Interviewer: What surface does this nanobody cover on its target, a DUF3846 domain-containing protein? Here are the sequences, numbered sequentially along each chain rather than by an antibody scheme.

Target: MRVYGFKKDEQGFMDIENTLQAEQEFVGGLIECTVLTEEIDLVCNDEGWLIGLEPRVMIRELETIIAGDCFICRHDRQGNFKSIKDEDLELINSKVKPISEEALFKAVLLNYFGLL

Starting nanobody: QVQLQESGGGLVQAGGSLRLSCAASGTSLRAYAFGWYRQAPGKERELVAGIAGASSIYYADSVKSRFTISRDNAKNTVYLQMNSLKPEDTAVYYCAARNLRGLTEEYWGQGTQVTVSS

The predicted pose of the binder on its target:
């Protein structure tokens, strides 16, 4: 399965097995799915903040910051994960932004609404 | 629902130390970003120090090396250790929390007065 991954200091298309085990290994724990569009999900650790993972991405439209490594894939009507397509990259980049620790504190503690 | 209560303010001579506490209830501290803010009379409120999740920490340049933010998960409390205090540190200090998974959700304490005499 081809996904768009966000790891510490690395992002891009990546290949993973389409198994729960491989998906859980990628995020470092149990998975949580966040719907970005009707056909596209972001998959992350379901307790990333609680277990102390570092900030990774911001999803401005959902007013949320994701902790830990995460990936983006498609889903079918049964909710099964599917590969991302090259044409999806522009949509992904418009919705999901990598975030640094400095940007985290600017966005959440200095109240810079334009950064959200 | 998060509730915040500050304590530990008071009067101290320049060069002295104080430890502020912010007791949080209603959720895990790790799901929230916490900030210590201060506001002196006639000035804008400023962020002094922040802690987010387990390990992300920020200090304003004016307090680096003198102030230390920390948290105690067992007590659900965030601290601000203030050393080498100066008269310009005189302000009301506020604790605030923001939900990292719902960024419009924020909470504020009532504030605690810190007065540094020369």
């Amino acid at each position: 399965m081809r996904v768009y991954g966000f790891k510490k200091d690395e992002q891009g298309f990546m290949d993973i097995e389409n198994t729960l085990q491989a998906e859980q290994e990628f995020v470092g724990g149990l998975i949580e799915c966040t719907v970005l569009t009707e056909e596209i999900d972001l998959v992350c650790n379901d307790e990333g903040w609680l277990i102390g993972l570092e900030p990774r991405v911001m999803i401005r439209e959902l007013e949320t910051i994701i902790a830990g490594d995460c990936f983006i894939c498609r889903h079918d009507r049964q909710g099964n994960f599917k590969s991302i397509k090259d044409e999806d990259l522009e949509l992904i980049n418009s919705k999901v932004k990598p975030i640094s620790e400095e940007a985290l504190f600017k966005a959440v503690l200095l109240n810079y609404f334009g950064l959200l | 629902q998060v509730q915040l209560q500050e304590s530990g303010g008071g009067l101290v001579q320049a060069g002295g130390s104080l430890r502020l506490s912010c007791a949080a209830s209603g959720t895990s501290l790790r799901a929230y970003a916490f900030g210590w803010y201060r506001q002196a009379p006639g000035k804008e409120r400023e962020l002094v120090a922040g802690i987010a999740g387990a390990s992300s920490i920020y200090y304003a340049d004016s307090v680096k090396s003198r102030f230390t933010i920390s948290r105690d998960n067992a007590k659900n409390t965030v601290y601000l250790q203030m050393n080498s205090l100066k008269p310009e540190d005189t302000a009301v200090y506020y604790c605030a929390a923001r939900n990292l998974r719902g960024l419009t959700e924020e909470y504020w304490g009532q504030g605690t007065q810190v007065t540094v005499s020369s």

Designer: It covers a hydrophobic helical face bearing the target's F105, V108 and L109, a patch around W49 and L50, and a strand edge from E63 to I65. The binder's CDR2 and framework meet the helical face, CDR1 touches L50, and CDR3 pairs with the strand. All structures and binding outcomes here are computed, not measured.

Interviewer: Is G53I with I57L an upgrade?

Designer: No, a large predicted downgrade. The binder's G53 and I57, both in CDR2, only graze target W49 and F105 respectively, and the new design has no reliable placement. Isoleucine may crowd a spot that suits glycine.

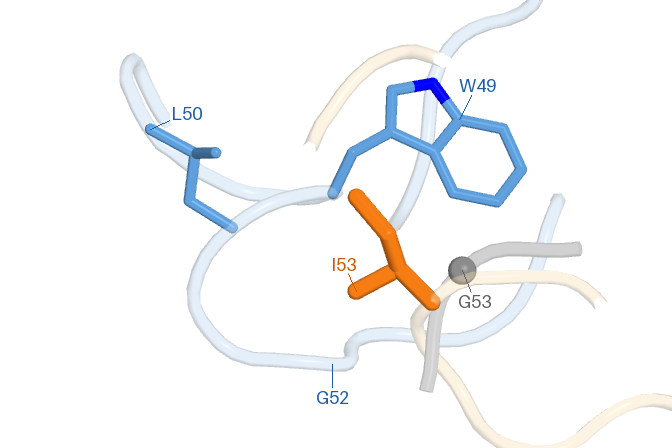
G53I overlaid on the earlier pose near target W49, L50 and G52, with the old side chain gray, the new orange and target residues blue. Throughout, dashed lines are the polar contacts of just the one model drawn; a bond that most other predictions lack is treated as absent in the text.

Interviewer: Say we engineer in A52V and G53L. Gain, loss or no real change?

Designer: A large predicted loss. The binder's A52 rests on target F105, but with both CDR2 residues enlarged, no convincing complex emerges. Losing G53 is again a suspect.

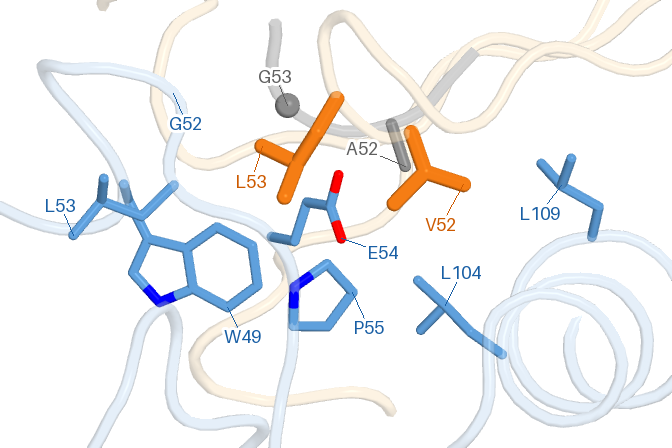
G53L and A52V near target W49, G52 and L104.

Interviewer: Do F34V, G53L and R98L make a better binder?

Designer: No, a much worse one in the prediction, with an uncertain pose. F34 in CDR1 only brushes target L109, whereas R98 in CDR3 hydrogen-bonds to target N111 and the V108 backbone. Leucine's side chain cannot do that, and G53 is gone too.

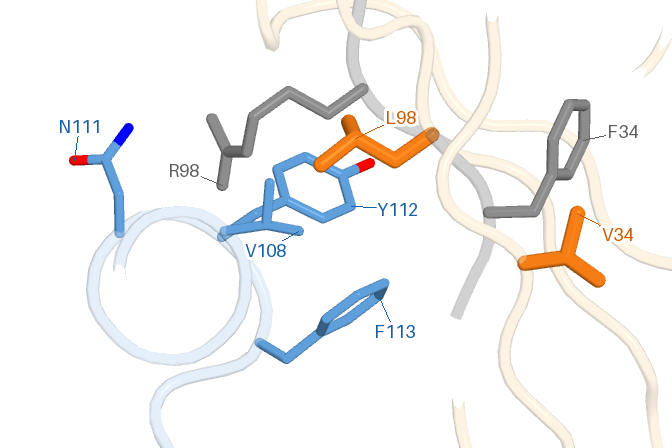
R98L and F34V near target V108, N111 and Y112.

Interviewer: How does F34V with S56M compare with our best so far, the reference?

Designer: Its predicted affinity falls far short, with no dependable pose. S56 in CDR2 hydrogen-bonds to target E101 and touches F105. Methionine lacks that hydroxyl, though either replacement could be responsible.

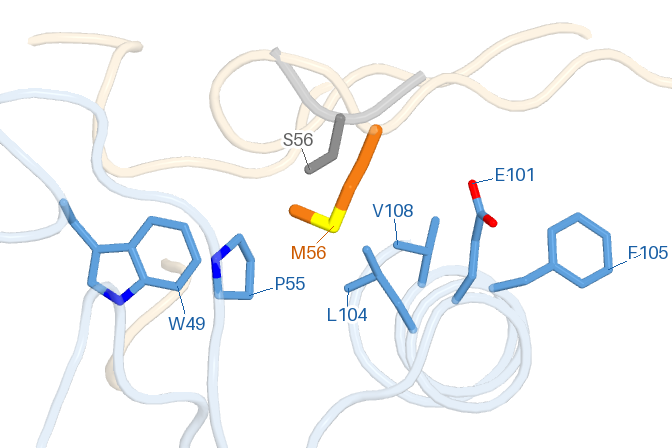
S56M near target E101, L104 and F105.

Interviewer: What do F34P, A54T and R101E do to recognition?

Designer: Predicted recognition suffers badly, and the pose is unresolved. The binder's R101 forms a salt bridge with target E32, so glutamate would put like charges together. Proline may also distort the binder's strand, and threonine may crowd target G52, where A54 sits.

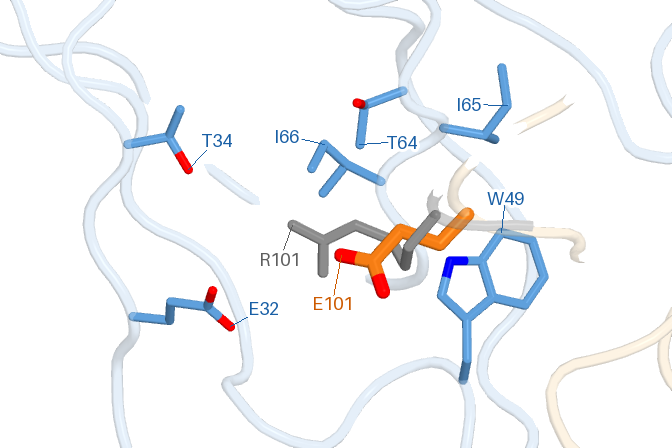
R101E near target E32, W49 and T64.

Interviewer: Is L29I with R98L an upgrade?

Designer: No, a steep predicted downgrade, without a trustworthy pose. L29 in CDR1 has no steady target contact, which points toward the loss of R98, although isoleucine could reshape its own loop.

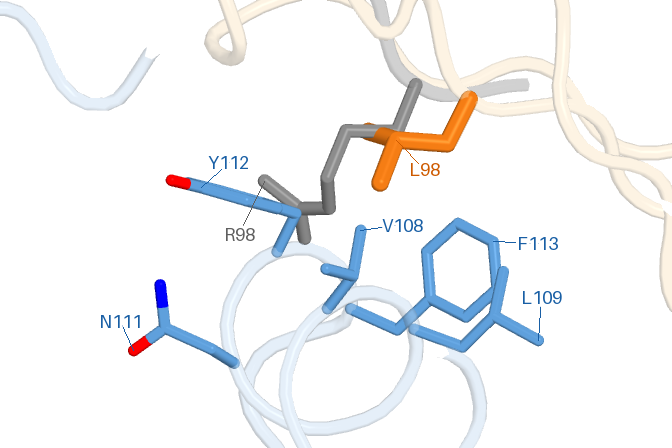
R98L near target V108, L109 and N111.

Interviewer: Say we try R98L and T104S in CDR3. Gain or loss?

Designer: A large computed loss. Leucine lies against target V108, Y112 and F113 but gives up arginine's hydrogen bonds. Serine still hydrogen-bonds to target E63, as threonine does. The added hydrophobic contact apparently does not compensate for what is lost.

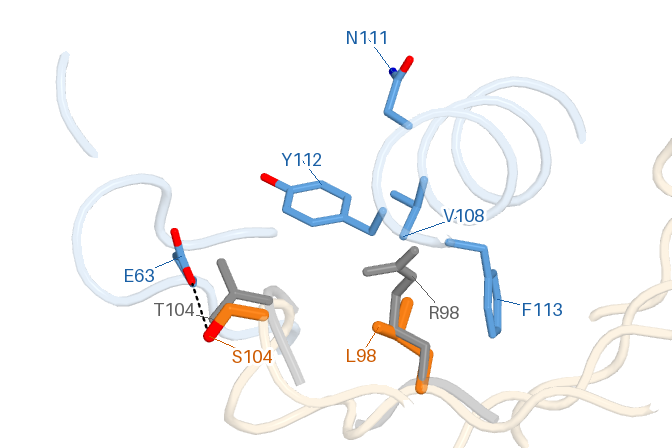
R98L and T104S near target E63, V108 and F113.

Interviewer: Do S28R, G50D and S56H improve the binder?

Designer: No, it is predicted to be much worse, with no settled pose. The binder's S28 makes no steady contact, and histidine displaces the S56 hydroxyl. Its G50 skims target F105 and L109, where aspartate could bury a charge against hydrophobic side chains.

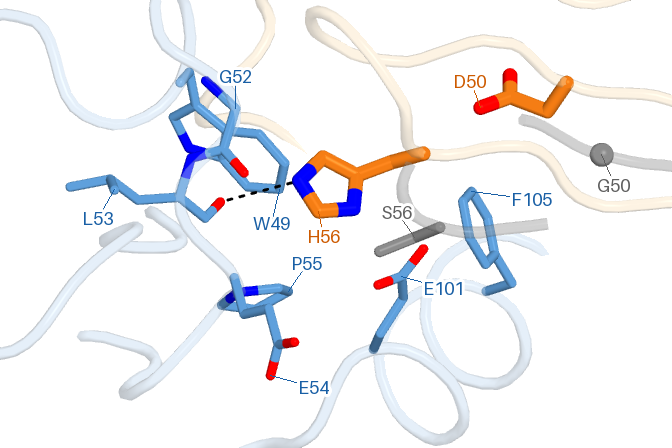
S56H and G50D near target W49, E101 and F105.

Interviewer: How does the design with F34V, A52V and G102H compare?

Designer: It outperforms the reference in predicted affinity, and all three replacements carry forward. Where A52 meets only target F105, valine also reaches L104, V108 and L109, plausibly filling a hydrophobic gap. The binder's A33 now meets V108 too, while V34 and, in CDR3, H102 remain marginal contacts. Valine at 52 is the likeliest contributor, and the earlier losses with A52V or F34V evidently depend on the accompanying replacements.

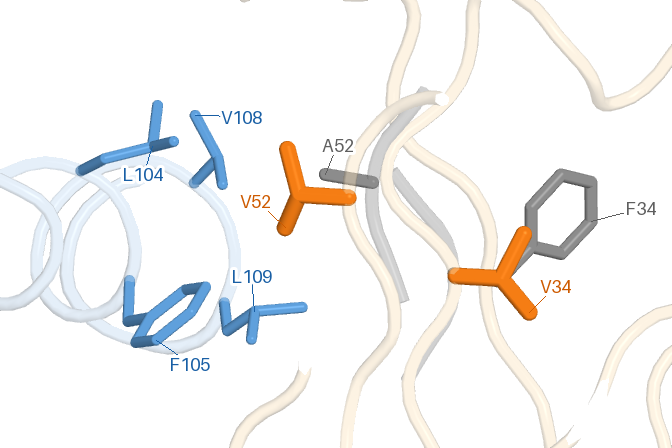
A52V and F34V near target L104, F105, V108 and L109.

Interviewer: How do V34Q, L100T and T104N affect recognition?

Designer: It suffers greatly in the model. In CDR3, threonine at 100 keeps the backbone bond to target I65 and adds a hydrogen bond to W49, but loses leucine's contact with V108. Asparagine at 104 lets go of target E63, a possible cause. Glutamine at 34 remains peripheral.

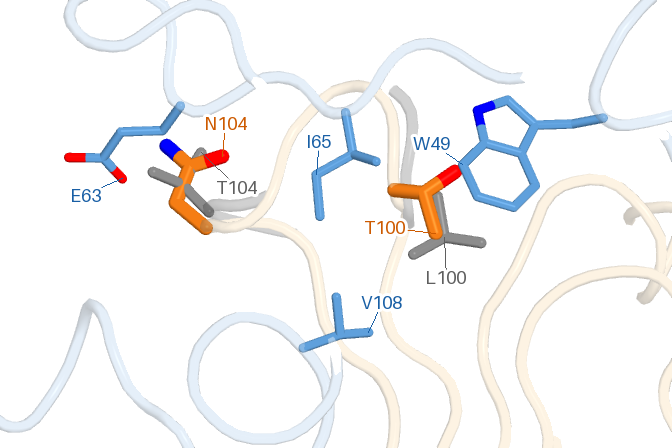
L100T and T104N near target W49, E63 and I65.

Interviewer: Are R30I, A31M and A33M in CDR1 an upgrade?

Designer: No, a large predicted downgrade. Isoleucine still touches target L50 but loses arginine's bond to its backbone. M31 reaches target W49, and M33 spreads across L104, F105 and V108. Meanwhile the binder's L47, V52 and A54 each lose contact with a partner, suggesting that the bulk shifts the fit.

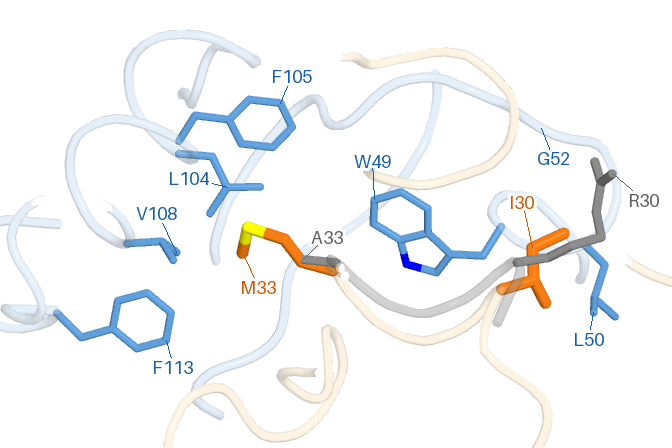
A33M and R30I near target L50, F105 and V108.

Interviewer: Say we introduce S56E, R98L and E106L. Gain or loss?

Designer: A heavy predicted loss. Glutamate at 56 approaches the like-charged target E101, and leucine at 98 gives up bonds to the target backbone. Position 106 in CDR3 trades target F113 for L116. The framework's Y37 and L47 also move from target L109 to F113, suggesting a rearranged interface.

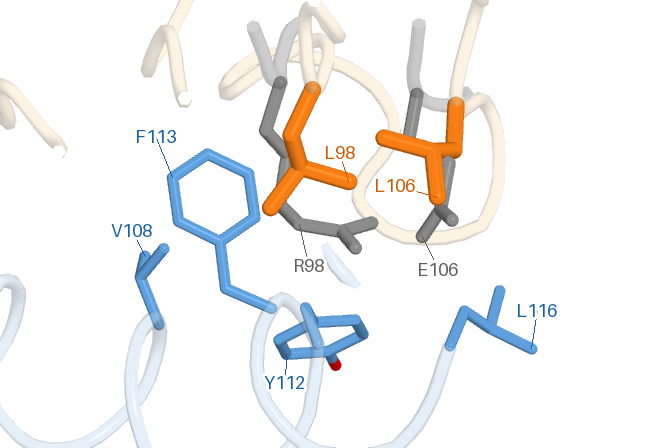
R98L and E106L near target V108, F113 and L116.

Interviewer: Do S56M and R98L make a better binder?

Designer: No, a far worse one by prediction. Methionine adds contact with target E101, but leucine retains only Y112, losing V108, F113 and the hydrogen bonds. The binder's A33 and A54 lose contacts as well.

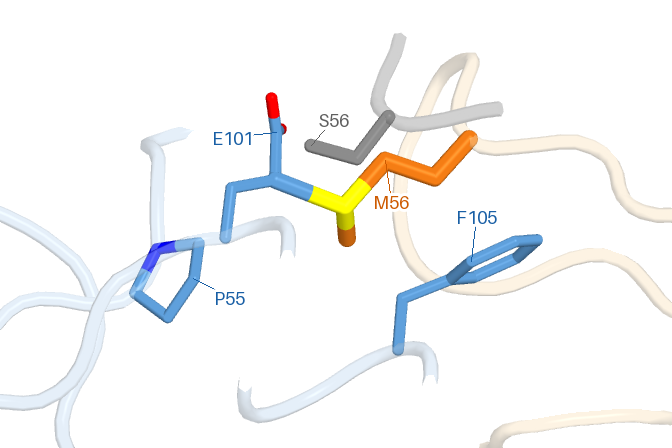
S56M near target P55, E101 and F105.

Interviewer: How do R98M, L100W and R101N compare with the reference?

Designer: Expected affinity falls far short, and no reliable complex forms. Both arginines go, including the salt bridge partner of target E32, and tryptophan may be too large beside target W49.

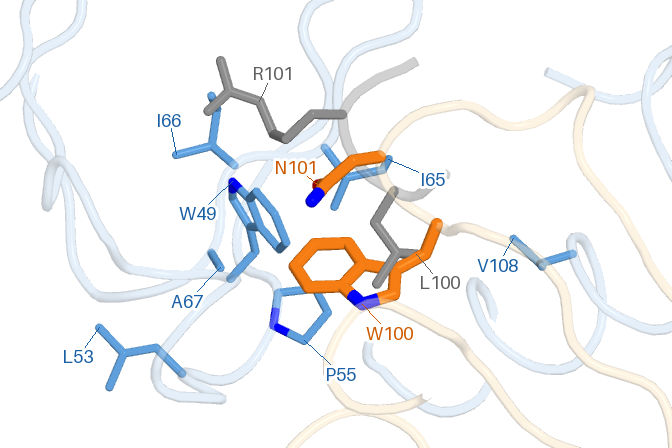
R101N and L100W near target W49, I65 and I66.

Interviewer: What do S28D and T104R do to recognition?

Designer: Predicted recognition improves, and both join the reference. Arginine keeps threonine's contact with target E63 and adds a salt bridge. Aspartate at 28 touches target L50, where serine has no steady contact, and the binder's R98 bonds to target N111. Charge pairing is an appealing explanation, though neither replacement is tested alone.

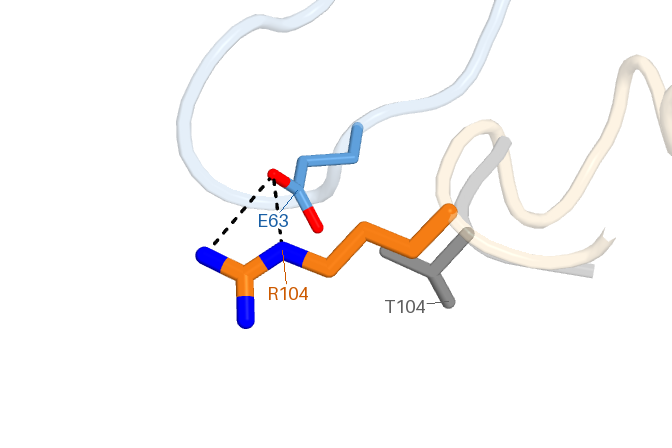
T104R beside target E63.

Interviewer: Are V52I, S56Y and R98Y an upgrade?

Designer: No, a predicted downgrade. Isoleucine loses valine's contact with target V108, as do the binder's A33 and L100. Tyrosine at 56 extends to target E101 and E102, while tyrosine at 98 exchanges hydrogen bonds for contact with L109. Larger side chains may spoil the fit around V108.

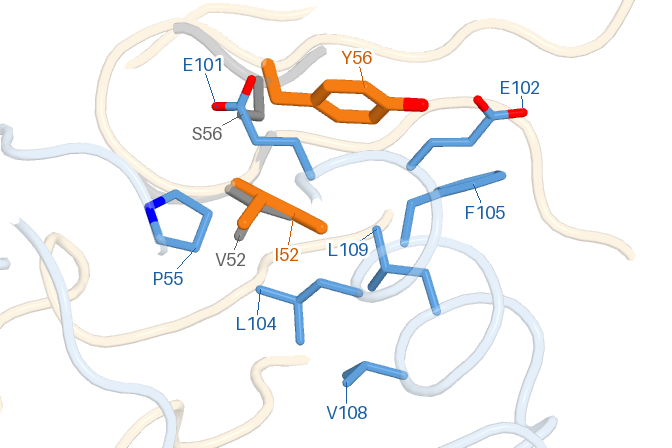
V52I and S56Y near target E101, F105 and V108.

Interviewer: Say we make I57L, R98N and L100P. Gain or loss?

Designer: A predicted gain, and all three are kept. Asparagine stays against target V108 without arginine's hydrogen bonds, so those bonds are dispensable here. Proline loses V108 but keeps target W49 and the backbone bond to I65, perhaps stiffening CDR3 in a useful shape. The binder's V52 gains W49 and R101 gains I66, while R30 loses its hydrogen bond. L57 still only grazes target F105. The contacts alone do not clearly explain the gain.

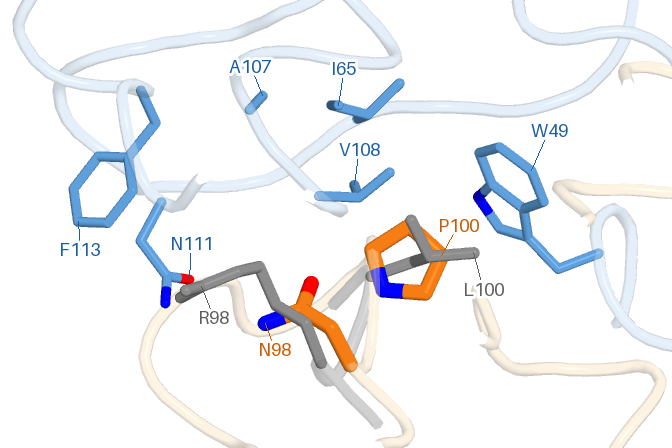
L100P and R98N near target W49, I65 and V108.

Interviewer: Do R30F, S56D and N98F improve the binder?

Designer: No, it is predicted to be far worse, with no credible pose. The residues replaced touch target L50, F105 and V108 respectively. The rings may be too bulky, and aspartate could repel target E101.

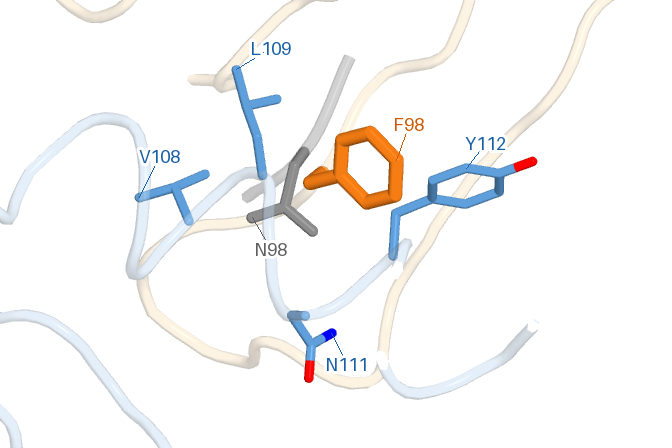
N98F near target V108, L109 and N111.

Interviewer: How do R30L, L57Y and Y58A compare with the reference?

Designer: They fall far short in predicted affinity, leaving the pose uncertain. Alanine removes the CDR2 ring that lies against target F105, a plausible cost. But the binder also changes beside target L50 and at the peripheral position 57, so the cause stays open.

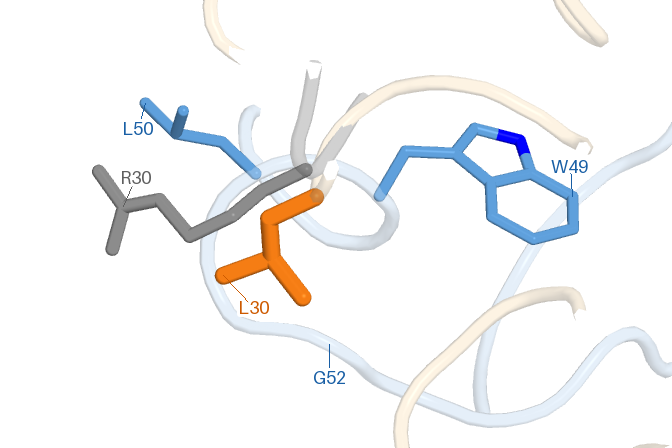
R30L near target W49, L50 and G52.

Interviewer: Which design is best overall?

Designer: The one with S28D, F34V, A52V, I57L, R98N, L100P, G102H and T104R. It is predicted to bind far better than the start, with a confidently modelled interface.

Final nanobody: QVQLQESGGGLVQAGGSLRLSCAASGTDLRAYAVGWYRQAPGKERELVAGIVGASSLYYADSVKSRFTISRDNAKNTVYLQMNSLKPEDTAVYYCAANNPRHLREEYWGQGTQVTVSS

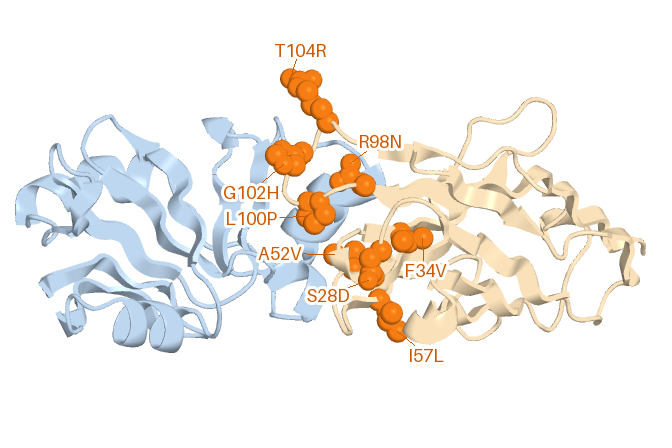
The final complex, with the target pale blue, the binder pale orange and side chains that differ from the start as orange spheres.

Interviewer: What does this target want from a binder?

Designer: On the helical face, the predictions favor hydrophobic side chains of fitting size. Binder V52 sits among target W49, L104, F105, V108 and L109, supported by A33, L47 and Y58, while Y37 bonds to the L109 backbone. Along the strand, they favor backbone pairing through binder P100 and L103, with arginines at 101 and 104 meeting target E32 and E63. Binder D28, R30 and A31 cover target L50.

At binder position 98, they favor a polar residue, asparagine or arginine: every design with a hydrophobic or aromatic replacement there fares worse. They also disfavor enlarging binder G53 or S56, adding bulk to CDR1, removing the Y58 ring, and placing acids near target E32 or E101. Since every design combines replacements, these preferences are inferences about individual positions.